# Mutations in a minibinder against a DUF3168 domain-containing protein

The target is a DUF3168 domain-containing protein from Brucellaceae.

Target sequence: MHLRYQILEKLKADLQPFIVTKNGRVSLMRARAIEQEDMPFFTIIHTGETSTPDGVILDEVTNQELARINRRLLVNVIIQFKGRSDPQREFDELAELVEQAIPPSHLGGLVIDIIPTASEMFIDPQTAQSLGSGRVVFEVSYRTFAGIPDRAA

Starting minibinder sequence: NEEEEDDEPEVYVVELEGKVIVIIDRGGKDIRLYIFSDKGPMSVVVPADNPEEALEKLKKLLSQ

Modelled complex:
Amino acid sequence: MHLRYQILEKLKADLQPFIVTKNGRVSLMRARAIEQEDMPFFTIIHTGETSTPDGVILDEVTNQELARINRRLLVNVIIQFKGRSDPQREFDELAELVEQAIPPSHLGGLVIDIIPTASEMFIDPQTAQSLGSGRVVFEVSYRTFAGIPDRAA
Amino acid sequence: NEEEEDDEPEVYVVELEGKVIVIIDRGGKDIRLYIFSDKGPMSVVVPADNPEEALEKLKKLLSQ
């Protein structure tokens, strides 16, 4: 499995215990509609990745000198929530939980670092009263050897 | 309130060309799209019968 998918699965697992206090649900991508009874609903997806070379390093697994790649992955935690009477406050409480669940870390050796880079919600004064949407975006830095995308380097 | 199902929207989250699209389908002739991108959030309403049609129309708008 590609390392960036393993990263998404780990982030999902780390988020689950934090959203329990809101009776929230979390999933990676799903094709089915999100029901109001499952809100707040957290969707974890990636929206892009860039990479740069990081020299030639000995891979101790294969005992070969291989090109290493730095990768910067944009991961979005998309939040659907009930808009209630104060949707800004509701979103900020949910975003707080997300950032607490996903601190700067190495994710058990999968990554180099994780930092939040954007946090925003949709503000629509006409229709937002019963439904809110927002996201928290993270930049995830990780490394792989060229040709070996399924494990950290 | 058990009888609010007629007003309950179907909500979908999709990725399109590095953007996140939230599709809100209330069962009418129009579908609302929230678009999260590096330009910030924006909203558009498109005439469409289903989420797939709404996305195709959005793709055309974004290709401008």

All structures and changes in binding described here are predictions, not measurements.

1. The first design takes the starting minibinder as its template and puts methionine in place of Tyr12, a first-strand residue that rests against the target's Arg32 and Ala33. The mutation lowers predicted affinity and is set aside. Met12 retains only the Ala33 contact, and the binder's own Arg32 loses a salt bridge to target Asp124. A flexible chain probably covers this target loop less well than a broad ring.

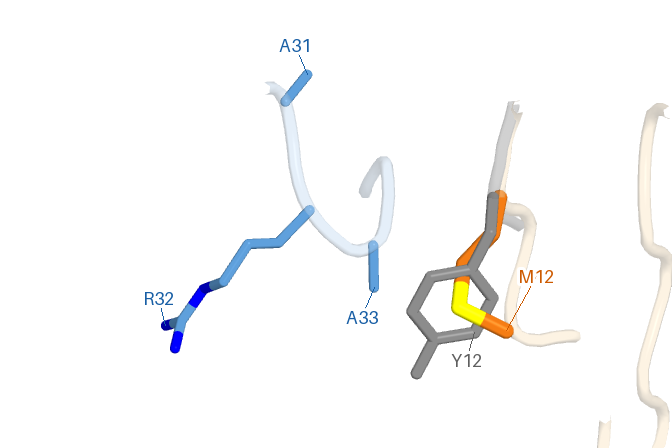
Methionine in place of Tyr12, with the old side chain gray, the new one orange, and target Ala31, Arg32 and Ala33 blue. Each close-up shows one of several predicted models, with close polar atoms joined by dashes; the description keeps to bonds found in a majority of the models.

2. This design combines histidine in place of Val20 with lysine in place of Pro41. The second-strand valine touches target Ile45, Asn76 and Ile78, and the fourth-strand proline meets target Phe122. The computed verdict on binding is strongly unfavorable. The binder cannot be placed reliably on the target. Larger, more polar side chains may disrupt hydrophobic packing, but the effects of the two mutations cannot be separated.

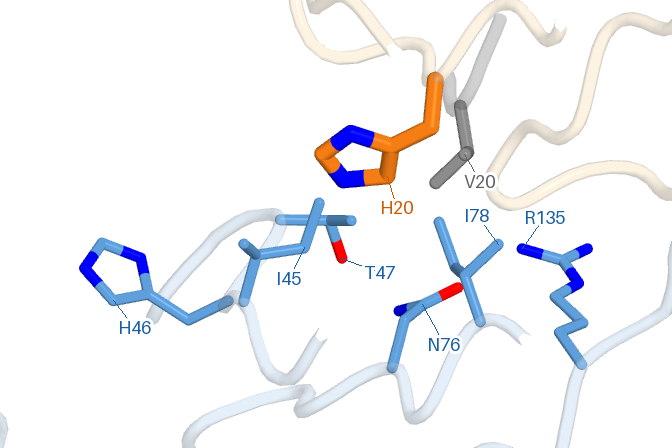
Histidine in place of Val20, with target Ile45, His46, Thr47, Asn76, Ile78 and Arg135.

3. Leucine in place of the binder's Arg32 removes the third-strand charge that pairs with target Asp124. The change is predicted to be roughly neutral, and the template keeps arginine. Leu32 lies against target Thr127, while binder Ser43 gains a hydrogen bond to Asp124. These contacts may offset the missing salt bridge.

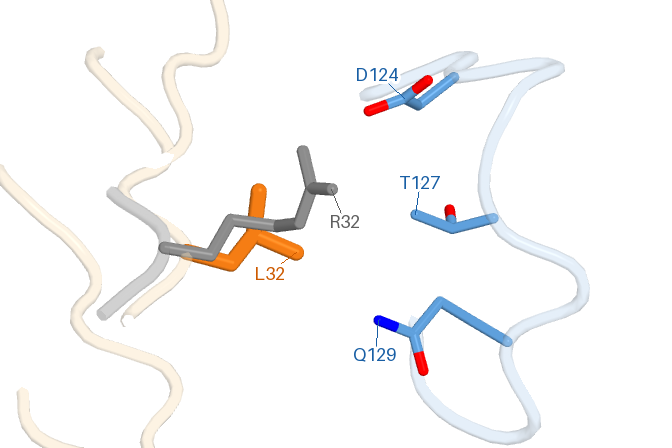
Leucine in place of binder Arg32, with target Asp124, Thr127 and Gln129.

4. Aspartate in place of Tyr12 exchanges the ring lying on target Arg32 and Ala33 for a short acid. This variant is expected to lose much of its affinity. No dependable model of the complex emerges. Taken with the methionine result, this suggests that the site needs a large packing surface, for which a negative charge near the target's arginine is no substitute.

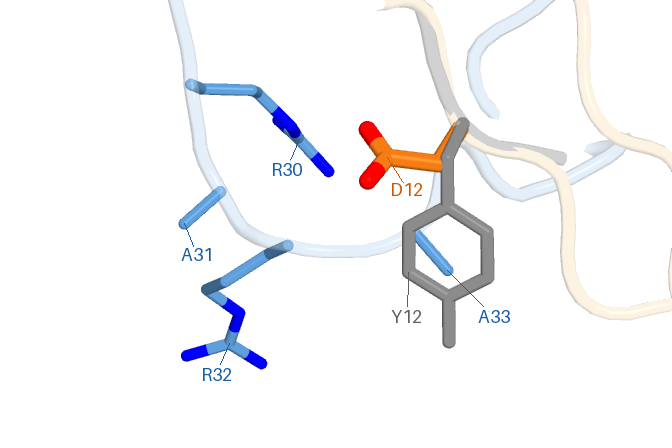
Aspartate in place of Tyr12, overlaid on the template's pose, with target Arg30, Ala31, Arg32 and Ala33.

5. Tyrosine in place of Glu8 alters a loop residue that sits near the like-charged target Glu35, touches target Gln36 and hydrogen-bonds to its backbone. Modelling suggests that recognition is essentially unaffected, so Glu8 stays. Tyr8 hydrogen-bonds to the target backbone at Ile34 and Gln36 and contacts Glu35, Gln36 and Met39, while binder Glu10 leaves target Ala33. The contacts do not clearly explain why removing the repulsion brings no gain.

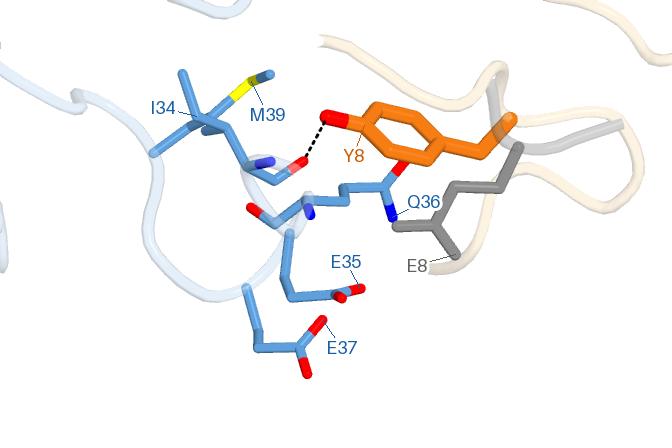
Tyrosine in place of Glu8, with target Ile34, Glu35, Gln36, Glu37 and Met39.

6. Serine in place of Met42 shortens a fourth-strand residue that only grazes target Phe122. It leaves predicted affinity about the same and is not adopted. Ser42 makes equally slight contact, which suggests that the long methionine side chain adds little to this interface.

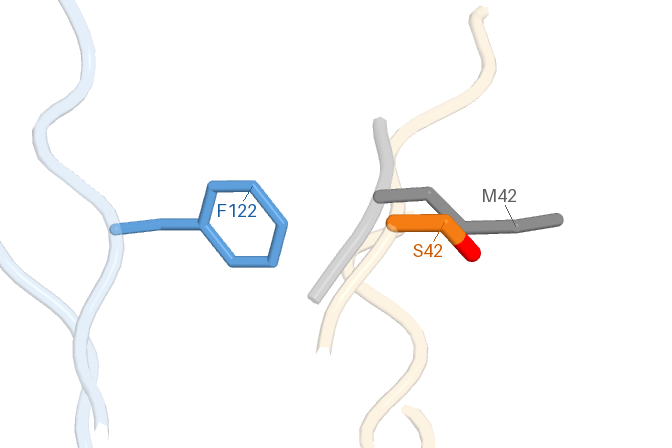
Serine in place of Met42, with target Phe122.

7. Aspartate in place of Ile24 puts a charge at a second-strand position with no persistent target contact. The predicted effect on binding is unfavorable. Asp24 likewise finds no steady partner. Binder Arg32 gains a hydrogen bond to target Gln126, and binder Tyr34 loses contact with target Ser133. The cost may be indirect, since aspartate suits a β-strand less well than isoleucine.

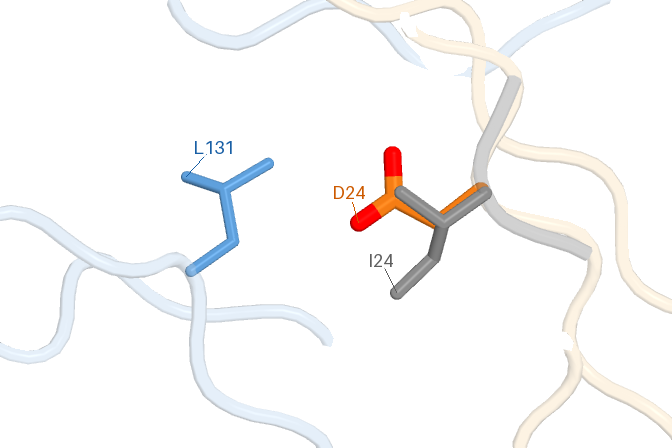
Aspartate in place of Ile24, with target Leu131.

8. Threonine in place of Val22 introduces a hydroxyl on the second strand, where valine lightly brushes target Ile78, Gln80 and Ser133. The prediction marks this as a probably neutral change, and valine is retained. Thr22 touches Ser133 and hydrogen-bonds to it. Binder Glu15 takes over target Ile45 from Val20, and binder Ile24 reaches target Asp124, but the salt bridge to Asp124 and the Glu10 contact with target Ala33 disappear. Gains and losses appear to cancel.

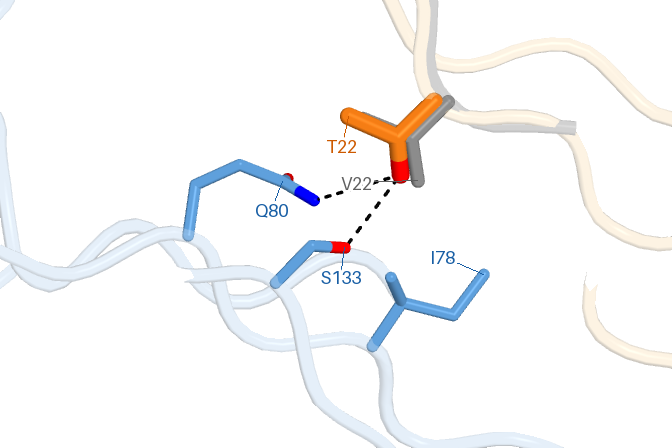
Threonine in place of Val22, with target Ile78, Gln80 and Ser133.

9. The first strand receives isoleucine in place of Glu10 and methionine in place of Val11. Glu10 touches target Ala33, while Val11 meets target Gln80 and shares a backbone hydrogen bond with target Ile34. The variant is expected to keep roughly the template's affinity and is not carried forward. Those contacts persist, and Met11 also reaches target Met39 and Leu131. Binder Val13 forms a backbone hydrogen bond with target Ala31, which Val14 also touches, and binder Glu15 forms a salt bridge with target Arg30, although Val20 loses target Ile45. A wider set of contacts thus need not improve predicted binding.

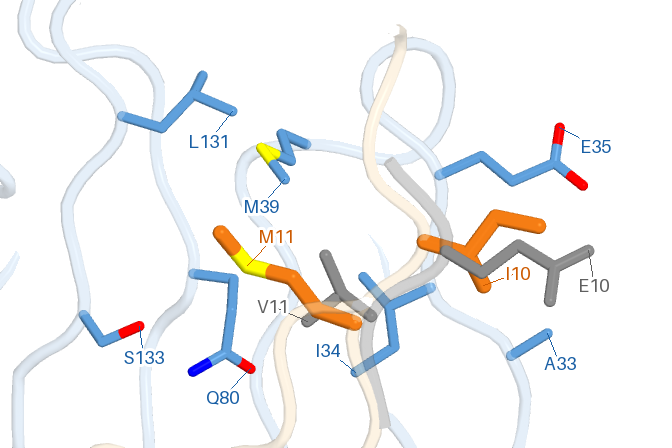
Methionine in place of Val11 and isoleucine in place of Glu10, with target Ala33, Ile34, Glu35, Met39, Gln80, Leu131 and Ser133.

10. Tyrosine in place of Val20 enlarges the second-strand side chain seated among target Ile45, Asn76 and Ile78. Modelling suggests that this severely hinders recognition, and it yields no trustworthy bound arrangement. The site probably has room only for a compact side chain, a reading also consistent with the design containing His20.

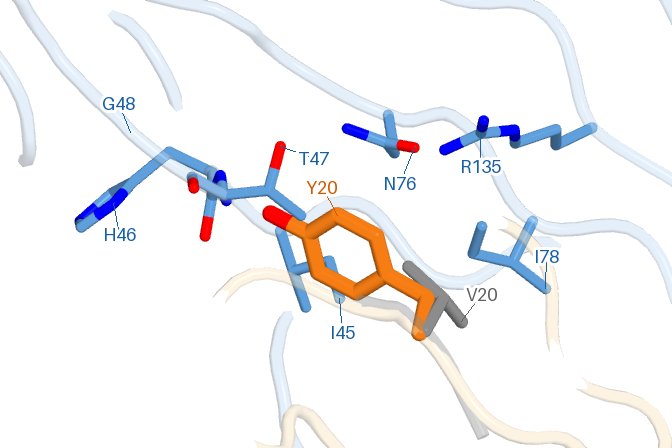
Tyrosine in place of Val20, overlaid on the template's pose, with target Ile45, His46, Thr47, Gly48, Asn76, Ile78 and Arg135.

11. Alanine in place of Ser37 removes the hydroxyl from a loop residue whose backbone hydrogen-bonds to target Arg135. The mutation raises predicted affinity, and this design becomes the template. Ala37 only skims target Glu120 and Arg135, but binder Val22 now meets target Phe122, and target Asp124 gains packing from Ile24 and a hydrogen bond from Tyr34. The salt bridge to Asp124 is lost, as are the contacts of Val20 with target Ile45 and Tyr34 with target Ser133. The benefit may come from the sheet settling differently against the target.

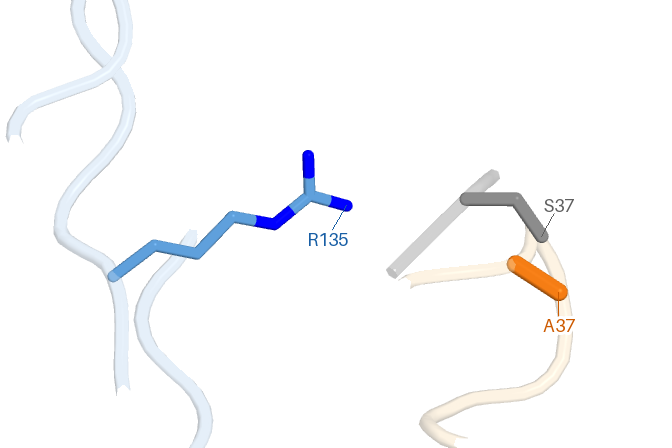
Alanine in place of Ser37, with target Arg135.

12. This design carries leucine in place of binder Arg32 and glycine in place of Met42. The arginine now only brushes target Asp124 and Gln126, and the methionine has no steady target partner. For this pair, the computed verdict is strongly unfavorable. Leu32 touches Asp124 and Gly42 grazes target Phe122. Binder Glu15 and Tyr34 gain contacts, but Val13, Val22 and Ile24 lose theirs with target Gln80, Phe122 and Asp124, respectively. Glycine may loosen the strand, although either mutation could be responsible.

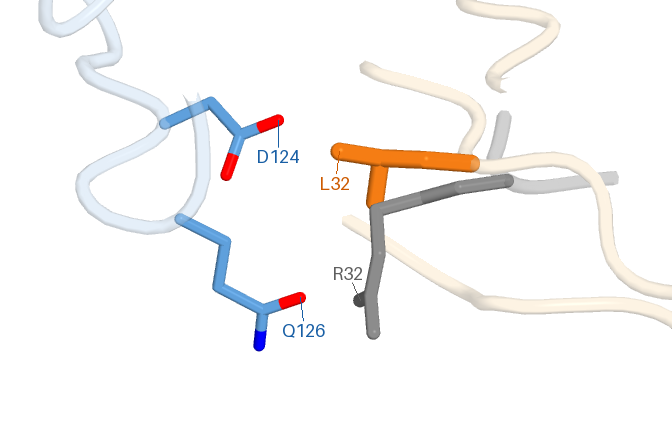
Leucine in place of binder Arg32, with target Asp124 and Gln126.

13. Lysine in place of Glu10 and isoleucine in place of Val11 alter the first-strand pair that meets target Ala33, Ile34 and Gln80. The prediction points to a better binder, and both mutations enter the template. Lys10 still touches Ala33, while Ile11 keeps the backbone hydrogen bond and Gln80 contact and adds packing against Ile34. Binder Val13 also reaches target Thr43. The larger β-branched residue may fit more snugly, and lysine may ease repulsion near target Glu35, but neither is tested alone.

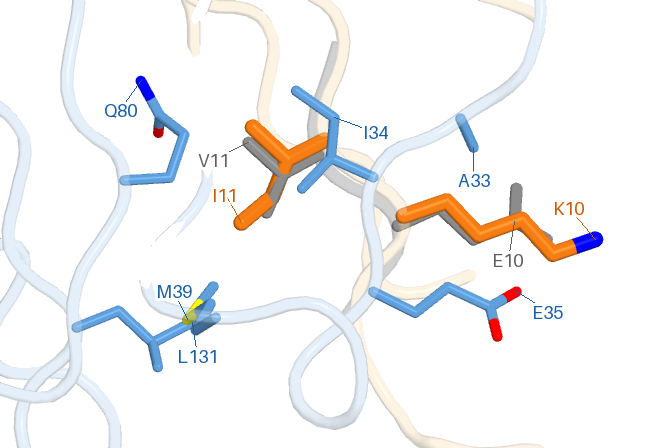
Isoleucine in place of Val11 and lysine in place of Glu10, with target Ala33, Ile34, Glu35, Met39, Gln80 and Leu131.

14. Leucine in place of binder Arg32 is the sole mutation here, at a position in light contact with target Asp124 and Gln126. The variant is predicted to lose affinity, so arginine remains. Leu32 scarcely reaches Asp124. Binder Tyr34 regains target Ser133, but Val22 and Ile24 again part from target Phe122 and Asp124. Arginine may support the packing that appears with Ala37.

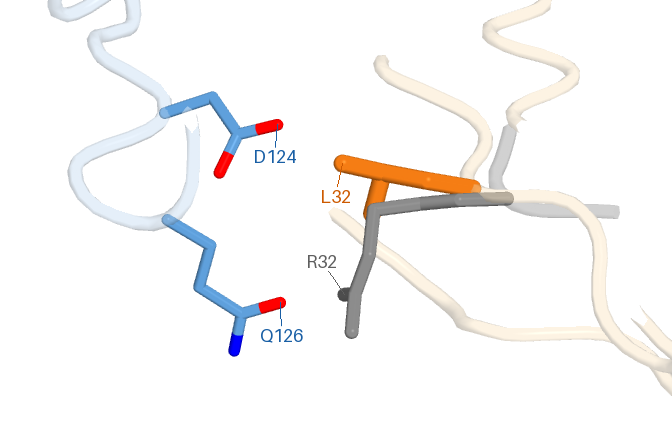
Leucine in place of binder Arg32, beside target Asp124 and Gln126.

15. Lysine in place of Val45 adds a positive charge on the fourth strand, where valine makes no lasting target contact. Modelling suggests that it enhances recognition, and it joins the template. Lys45 makes no lasting contact either, so direct contacts do not explain the gain. Longer-range electrostatics or a more polar binder surface may contribute.

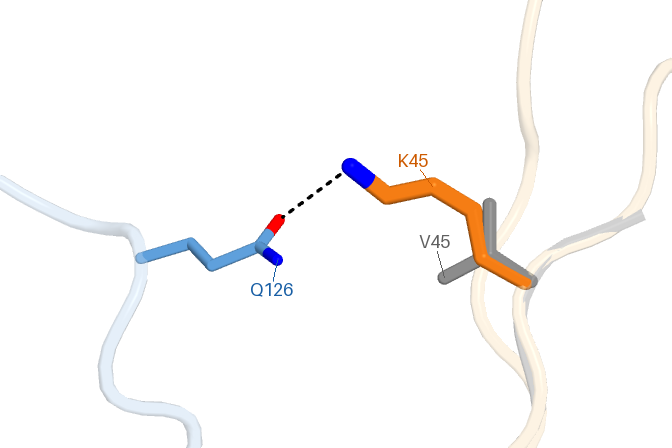
Lysine in place of Val45, with target Gln126.

16. The template bearing Lys45 receives leucine in place of Arg32, which at this stage just skims target Asp124. The mutation sharply lowers predicted affinity and is discarded. Leu32 has no stable target contact. Binder Tyr34 and Ser43 pick up target Ser133 and Phe122, while Val13, Val22 and Ile24 lose target Gln80, Phe122 and Asp124. Arginine again seems to sustain other residues' packing. The starting design lacks those steady contacts, which may be why it tolerates leucine.

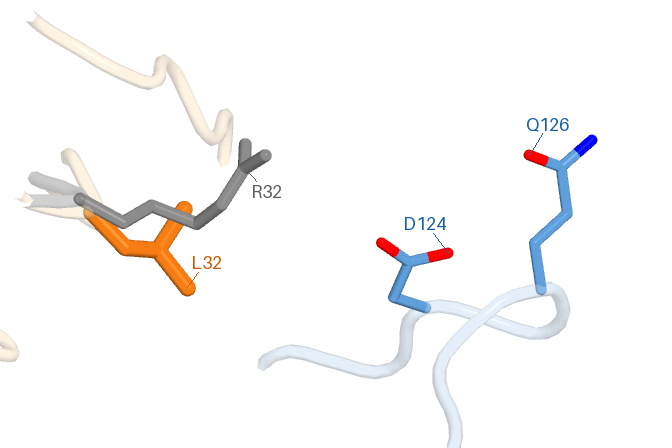
Leucine in place of binder Arg32, shown with target Asp124 and Gln126.

Design 15 is the best overall, carrying Lys10, Ile11, Ala37 and Lys45. It is predicted to bind far better than the starting minibinder, and its interface is modelled with confidence.

Final sequence: NEEEEDDEPKIYVVELEGKVIVIIDRGGKDIRLYIFADKGPMSVKVPADNPEEALEKLKKLLSQ

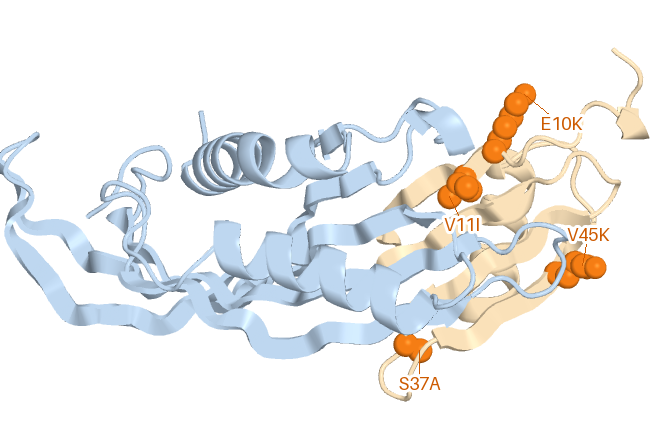
The whole final complex, with the target pale blue, the binder pale orange and the side chains that differ from the start as orange spheres.

The predictions favor a binder whose first strand pairs with the backbone of target Ile34 and whose sheet presents nonpolar and aromatic side chains. Ile11 supplies that pairing, and Tyr12 covers target Arg32 and Ala33. Compact valines at binder positions 13 and 20 meet target Ile78. Binder Val22, Tyr34, Phe36 and Pro41 gather around target Phe122, while binder Ile24, Arg26 and Tyr34 engage target Asp124 through packing, a salt bridge and a hydrogen bond, respectively. Several of these positions are never mutated, so their roles rest on modelled contacts alone.

The predictions also favor Lys10 together with Ile11, and three binder residues with little direct contact: Ala37, Lys45 and, in templates carrying Ala37, Arg32. They disfavor methionine or aspartate at position 12, a bulky ring at position 20 and aspartate at position 24. Extra contacts from Tyr8, Thr22 or the Ile10 and Met11 pair bring no clear predicted gain.